# Side chains of a minibinder against a Ralstonia winged helix-turn-helix protein

The target is a winged helix-turn-helix domain-containing protein from Ralstonia, or possibly one domain of it.

Target sequence: MKTYNADGLRAYHKARREAAVKAMLDLLEASGEAGVTQAEISSITGASKRTVHRRLDELRDLGKVHIWTWRRVFKALVPVYRVGDGPDADRSVRKVADAEKEDAEAAARAEMRRRHEAWESKWRPHRDAAAAWITV

Starting minibinder: SRRRMAYLRLVYYIHLPPELFARLAREQGYSTSPKEFLKQFQALSDEEADRLVAAFKEAFSRELSQ

Predicted starting complex, target first:
Amino acid sequence: MKTYNADGLRAYHKARREAAVKAMLDLLEASGEAGVTQAEISSITGASKRTVHRRLDELRDLGKVHIWTWRRVFKALVPVYRVGDGPDADRSVRKVADAEKEDAEAAARAEMRRRHEAWESKWRPHRDAAAAWITV
Amino acid sequence: SRRRMAYLRLVYYIHLPPELFARLAREQGYSTSPKEFLKQFQALSDEEADRLVAAFKEAFSRELSQ
């Protein structure tokens, strides 16, 4: 009678999971300084986002990967992963930096509008055309 | 970017069974050494790179669906 080999099946599944984790680490290493998102890993490997998330959490717990930065995709911030045991980037810090940049851009636009309106208030089209003719 | 994603897909494909990778690389006229293969890929134009990735994806899909 052949013995049912539950230990052999468990070892096979462990080896498969370890190979998938190694392949994902090599992918992350190849991504370099740019890093990768969960969605990019899911697209490349064909694994579900849930599976990718679980494996990234395991690798973070082991100090093999970390969240290097947060990337804006439309209106959402998504984590970008790199190889290494560095600290995870703080999502709230990125939100503050984005808000400050938006405020600075808004202030720059408001300043440009003020300059344009001031210029327009000093110049009247029909007068300027006539004045250019007269002062020549 | 599309080119960077194509590169990462090929890095993942190198983890296929070595015989499958080597056969696909040889069929496409590239080195069967993973390191040299990736170097050859980086020298391709974007159109050549897209065709290579598509060929690998199609061939790999066919082998797994047997």

Every structure and change in binding described here is a computer prediction, not a laboratory observation.

1. Problem: In the starting design, our baseline, the binder's His15 lies against target Ala23 and Asp26 and hydrogen-bonds to the aspartate. What does H15L do? Solution: The variant underperforms in silico, and its position on the target becomes uncertain. Leucine cannot form that hydrogen bond, and probably makes a poor neighbor for a charged carboxylate.

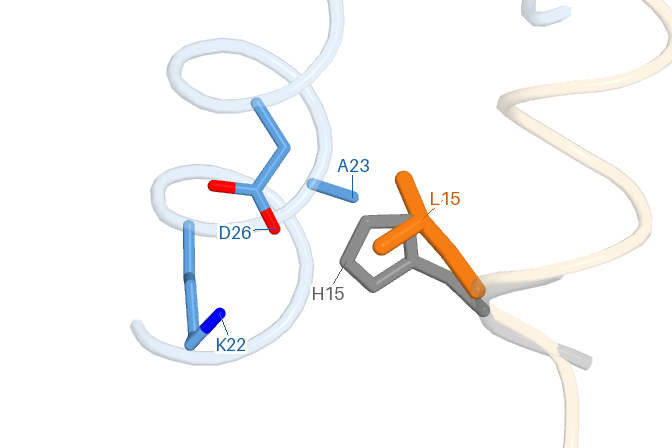
H15L is overlaid on the baseline pose near target Lys22, Ala23 and Asp26, with the old side chain gray, the new one orange and target residues blue. Throughout, dashed lines are the polar contacts of just the one model drawn; the text goes by what most predictions agree on, which may be fewer bonds.

2. Problem: Binder Arg4 hydrogen-bonds to the backbone of target Gly35 and forms a salt bridge with Glu40, but also sits near the target's like-charged Arg71. How does R4H fare? Solution: Predicted binding is essentially unchanged, and arginine stays. His4 only grazes target Ser31 and Ala34. Relief from the charge repulsion may offset the lost polar bonds.

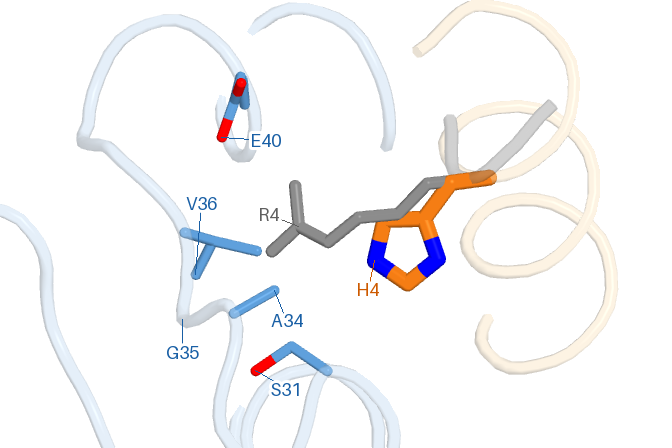
R4H is shown with target Ser31, Ala34, Gly35 and Glu40.

3. Problem: What if R4N puts a small amide in place of the arginine that reaches target Gly35 and Glu40? Solution: This replacement is expected to hurt, and no reliable binding mode emerges. Losing the salt bridge is unlikely to be the whole explanation, since histidine loses it too. Asparagine may be too short here, and it is also a poor helix former.

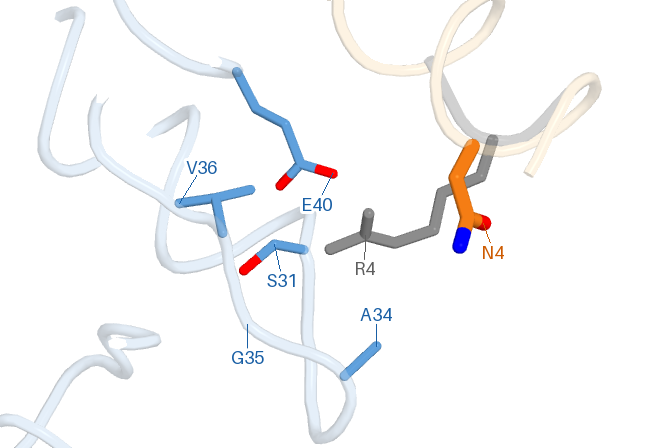
R4N is overlaid on the baseline pose beside target Ala34, Gly35 and Glu40.

4. Problem: Tyr12, on the binder's first helix, rests on target Ala23, Ile44 and Thr45. What follows from Y12K? Solution: Predicted binding is weaker, with no dependable placement of the binder. Lysine trades a broad ring for a thin, charged chain, which probably suits this largely nonpolar patch badly.

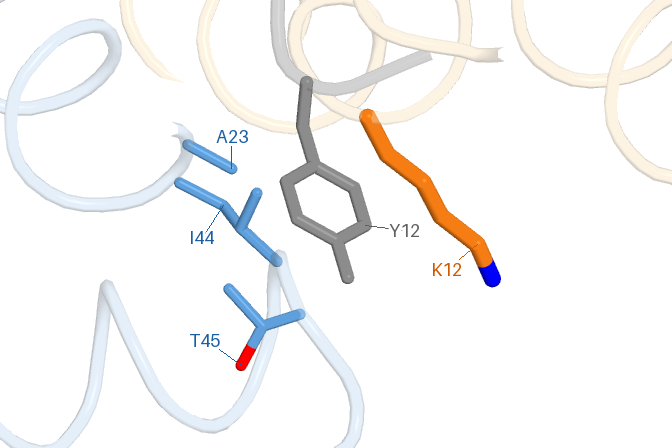
Y12K is overlaid on the baseline pose with target Ala23, Ile44 and Thr45.

5. Problem: One helical turn away, binder Leu8 nestles among target Leu27, Ala30, Ser31 and Ile44. What is the effect of L8S? Solution: It is predicted to destabilize the complex, whose arrangement becomes unclear. Small, polar serine would likely leave unfilled the hydrophobic space that leucine occupies.

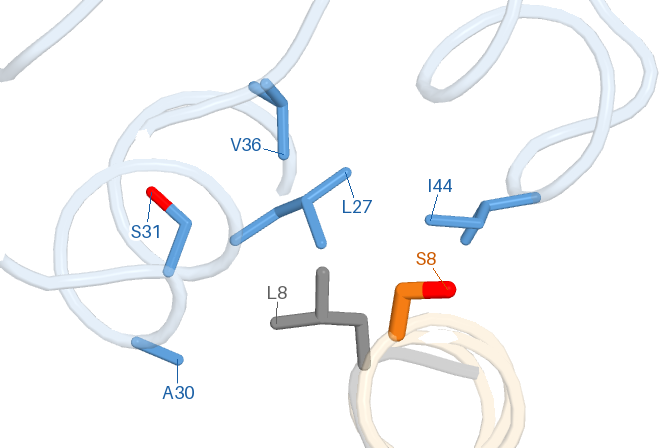
L8S is overlaid on the baseline pose among target Leu27, Ala30, Ser31 and Ile44.

6. Problem: Leu64, in the binder's fourth helix, has no consistent contact with the target. What happens with L64W? Solution: The variant outperforms in silico and becomes the baseline. Trp64 lies against target Arg16 and makes a backbone hydrogen bond with it, while the binder shifts and its His15 loses the bond to target Asp26. A wide indole ring is a good partner for arginine, so it plausibly adds a second anchor.

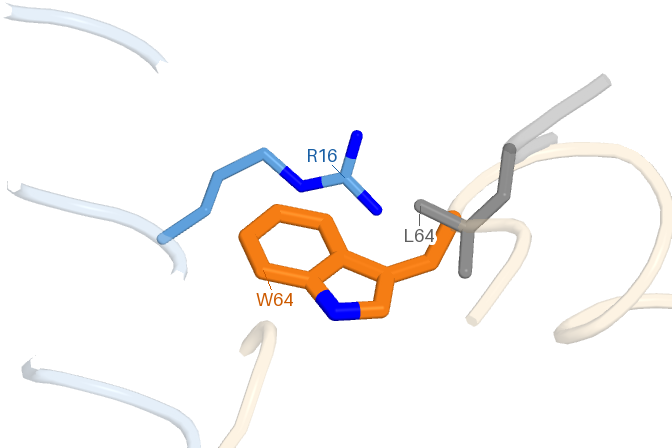
L64W is shown beside target Arg16, with the earlier binder overlaid on the new pose.

7. Problem: Asp46, also in the binder's fourth helix, makes no lasting target contact. What does lengthening it with D46E do? Solution: The two designs are about level by the score, so the baseline stands. Glu46 finds no steady partner either, which fits a neutral result, although the binder moves and Trp64 loses its backbone bond to target Arg16.

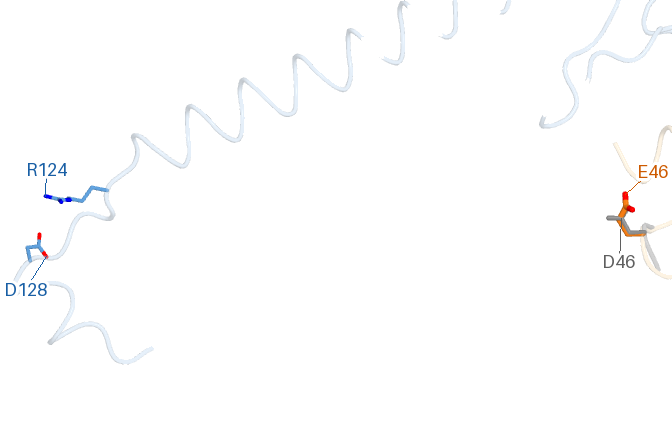
D46E is shown with target Arg124 and Asp128.

8. Problem: Gln42, in the binder's third helix, likewise has no regular partner on the target. How does Q42H turn out? Solution: Predicted binding is much weaker, and the binder cannot be placed with confidence. The contacts do not explain this, though an effect on the binder's own fold is possible.

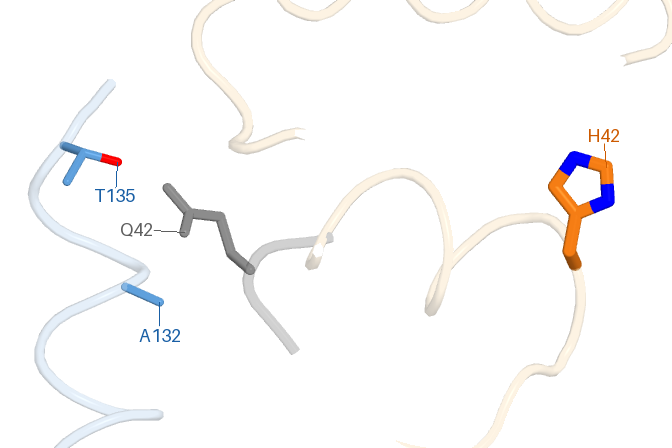
Q42H is overlaid on the baseline pose near target Ala132 and Thr135.

9. Problem: Binder Tyr12 now covers target Ala23, Met24, Ile44 and Thr45, and binder Leu16 touches target Ala19 and Ala23. What do Y12Q and L16Y do together? Solution: The pair is expected to hurt badly, leaving no trustworthy model of the complex. Glutamine may cover the nonpolar patch poorly, and tyrosine may crowd the alanines, but neither replacement can be blamed separately.

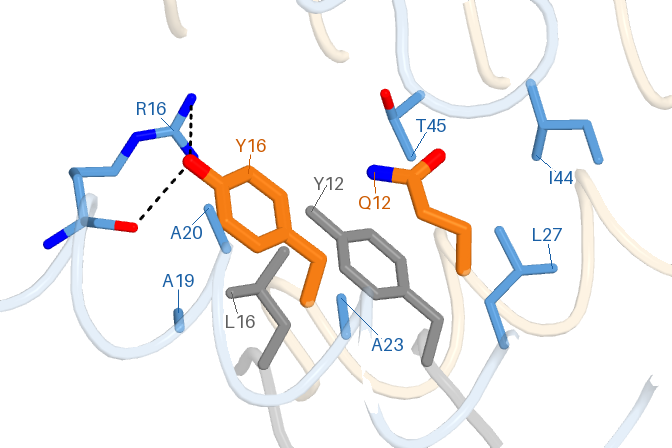
Y12Q and L16Y are shown with target Ala19, Ala20, Ala23, Ile44 and Thr45.

10. Problem: How does a different ring, introduced by Y12H, compare with tyrosine on target Ala23, Met24, Ile44 and Thr45? Solution: The variant is inferior by the score. His12 keeps only Ile44 and Thr45, and the binder shifts so that its Arg4 meets target Ala34 while Trp64 leaves target Arg16. Taken with lysine and glutamine, this suggests the site prefers a large, mostly nonpolar ring that spans both groups of target residues.

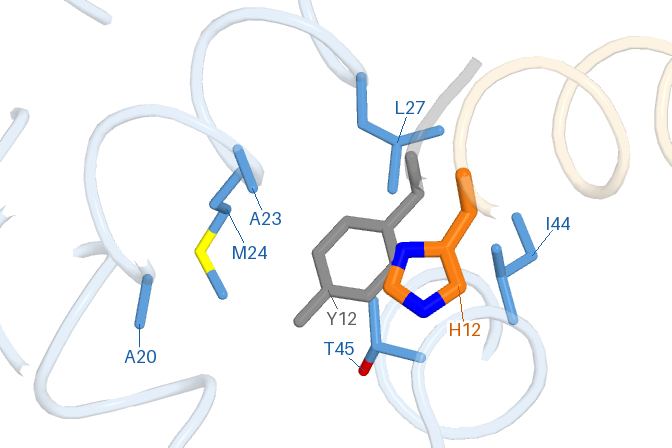
Y12H is shown with target Ala23, Met24, Ile44 and Thr45.

11. Problem: In the current baseline, binder Leu8 contacts target Ala30, Ser31 and Ile44. What comes of L8R? Solution: It is predicted to destabilize the complex severely, and no clear binding mode remains. Arginine would push a long, charged group into a snug, mostly nonpolar spot. Since serine also does worse, both size and hydrophobicity probably matter.

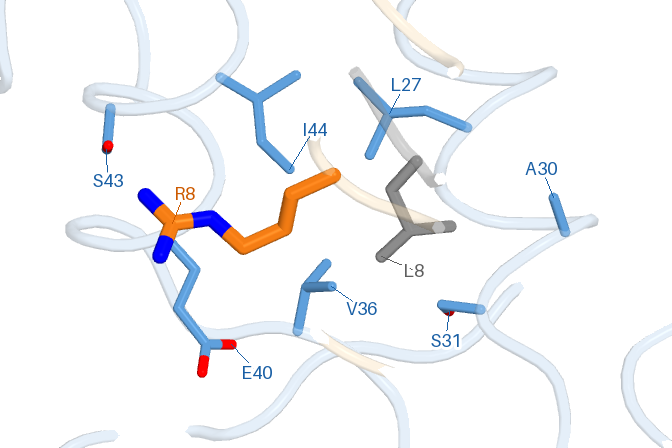
L8R is overlaid on the baseline pose among target Leu27, Ala30, Ser31 and Ile44.

12. Problem: Binder Met5 lies along target Glu40 and Ile44. How does the bulkier M5W compare? Solution: It underperforms in silico, with the binder's placement left in doubt. A rigid indole may not settle onto a surface that flexible methionine can follow.

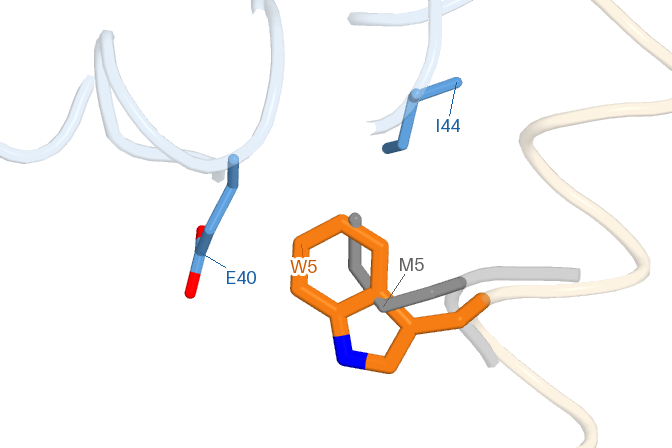
M5W is shown with target Glu40 and Ile44.

13. Problem: M5Q keeps roughly the length of the methionine that touches target Glu40 and Ile44, but makes its tip polar. What is the result? Solution: Predicted binding is weaker, again without a reliable pose. An amide probably makes a poorer cover for Ile44. Together, the two variants suggest that position 5 needs a side chain both slender and nonpolar.

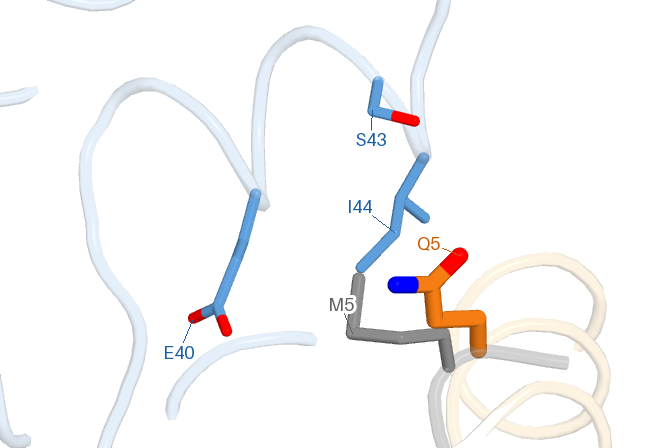
M5Q is shown with target Glu40, Ser43 and Ile44.

14. Problem: Leu10 belongs to the binder's first helix but has no persistent target contact. What does L10F bring? Solution: The variant is superior by the score and is carried forward. Phe10 does not engage the target either, and the pose shifts, costing Trp64 its backbone bond to target Arg16. The contacts offer no explanation for the gain; better packing within the binder is one guess.

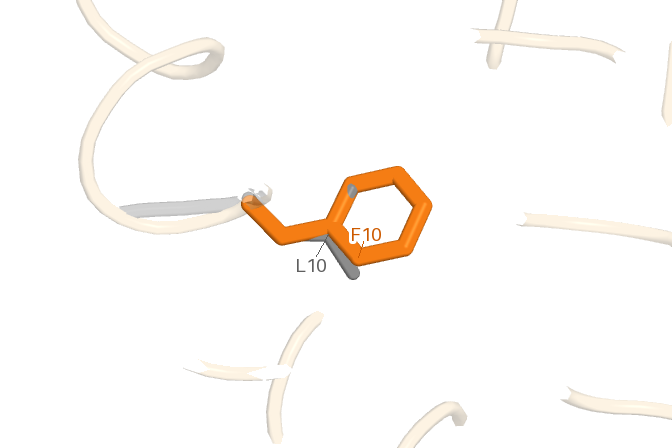
L10F is shown with no target residue close enough to draw.

15. Problem: Binder Pro17 sits in a loop without steady target contact, and binder Ser65 makes a backbone hydrogen bond with target Arg16. What do P17L and S65Q do in combination? Solution: Predicted binding is far stronger, and both join the baseline. Leu17 has no steady contact and Gln65 merely brushes Arg16, but binder Leu16 gains a contact with target Ala19. Removing proline may let the end of the first helix settle, though the credit cannot be divided between the two replacements.

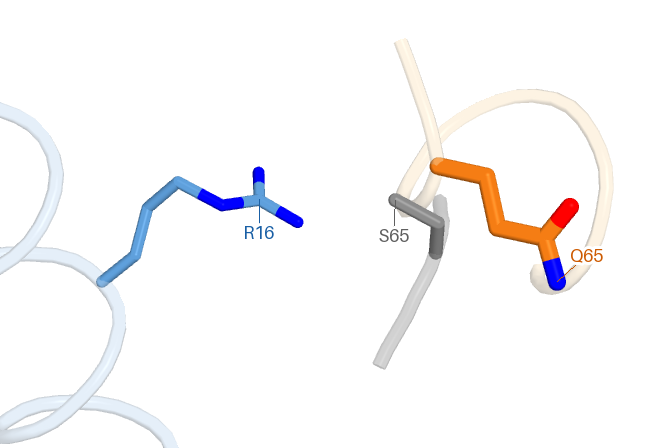
S65Q is shown beside target Arg16.

16. Problem: In this baseline, binder Trp64 rests on target Arg16 and again has its backbone bond there. What does the smaller aromatic of W64F do? Solution: It is expected to hurt greatly, so tryptophan stays. Phe64 has no steady target contact, and the binder shifts. Its Arg4 gains a salt bridge with target Glu40, its Tyr13 bonds to the backbone of target Thr45 and its His15 meets target Lys22, while its Arg9 loses a bond to the backbone of target Ile44. As with the original leucine, the smaller side chain seems unable to hold Arg16, and the new contacts apparently do not compensate.

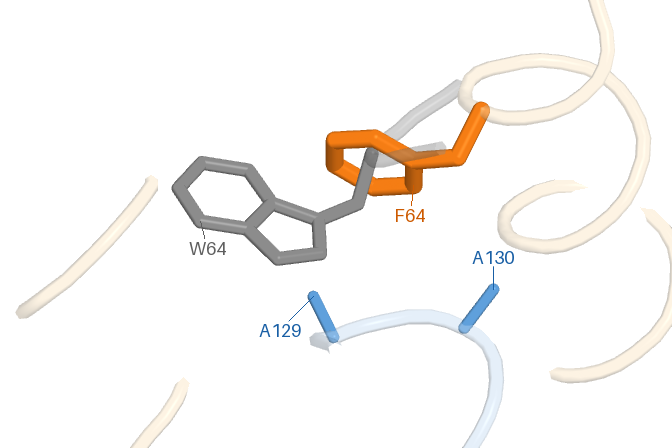
W64F is shown with target Ala129 and Ala130, with the earlier binder overlaid on the new pose.

The best design is variant 15, which carries L10F, P17L, L64W and S65Q. It far outperforms the start in silico, and its interface is predicted with confidence.

Final minibinder: SRRRMAYLRFVYYIHLLPELFARLAREQGYSTSPKEFLKQFQALSDEEADRLVAAFKEAFSREWQQ

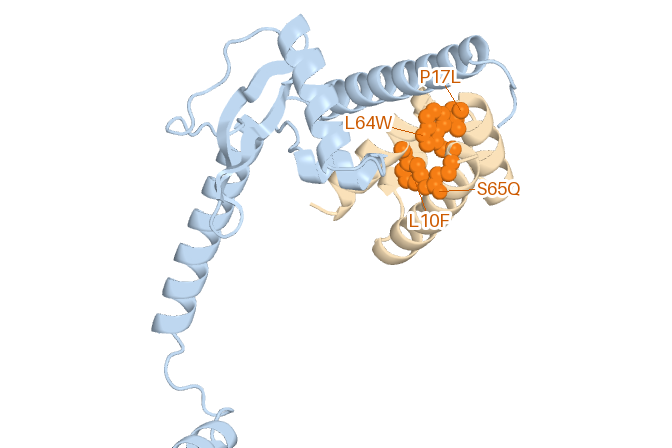
The final complex has the target in pale blue and the binder in pale orange, with side chains that differ from the start as orange spheres.

For this target, the predictions favor a binder helix with a well-fitted nonpolar face. That means slender Met5 by target Glu40, medium-sized Leu8 on target Ala30, Ser31 and Ile44, and the broad ring of Tyr12 across target Ala23, Met24, Leu27, Ile44 and Thr45. Binder Val11 extends this face onto target Ala30, and binder Leu16 onto target Ala19, Ala20 and Ala23.

At the edges, the models favor polar side chains: binder His15 beside target Asp26, and arginine at position 4 bonding to the backbone of target Gly35, with histidine a comparable alternative when tried in the starting design. Binder Arg9, never varied, bonds to the backbone of target Ser43 and Ile44. Beyond this helix, the predictions favor tryptophan at 64 against target Arg16, along with Phe10 and the Leu17 and Gln65 pair, whose benefits are harder to trace.

The replacements predicted to be worth avoiding are polar or charged ones at binder positions 5, 8 and 12, tryptophan at 5, asparagine at 4, leucine at 15, histidine at 42 and a smaller side chain at 64.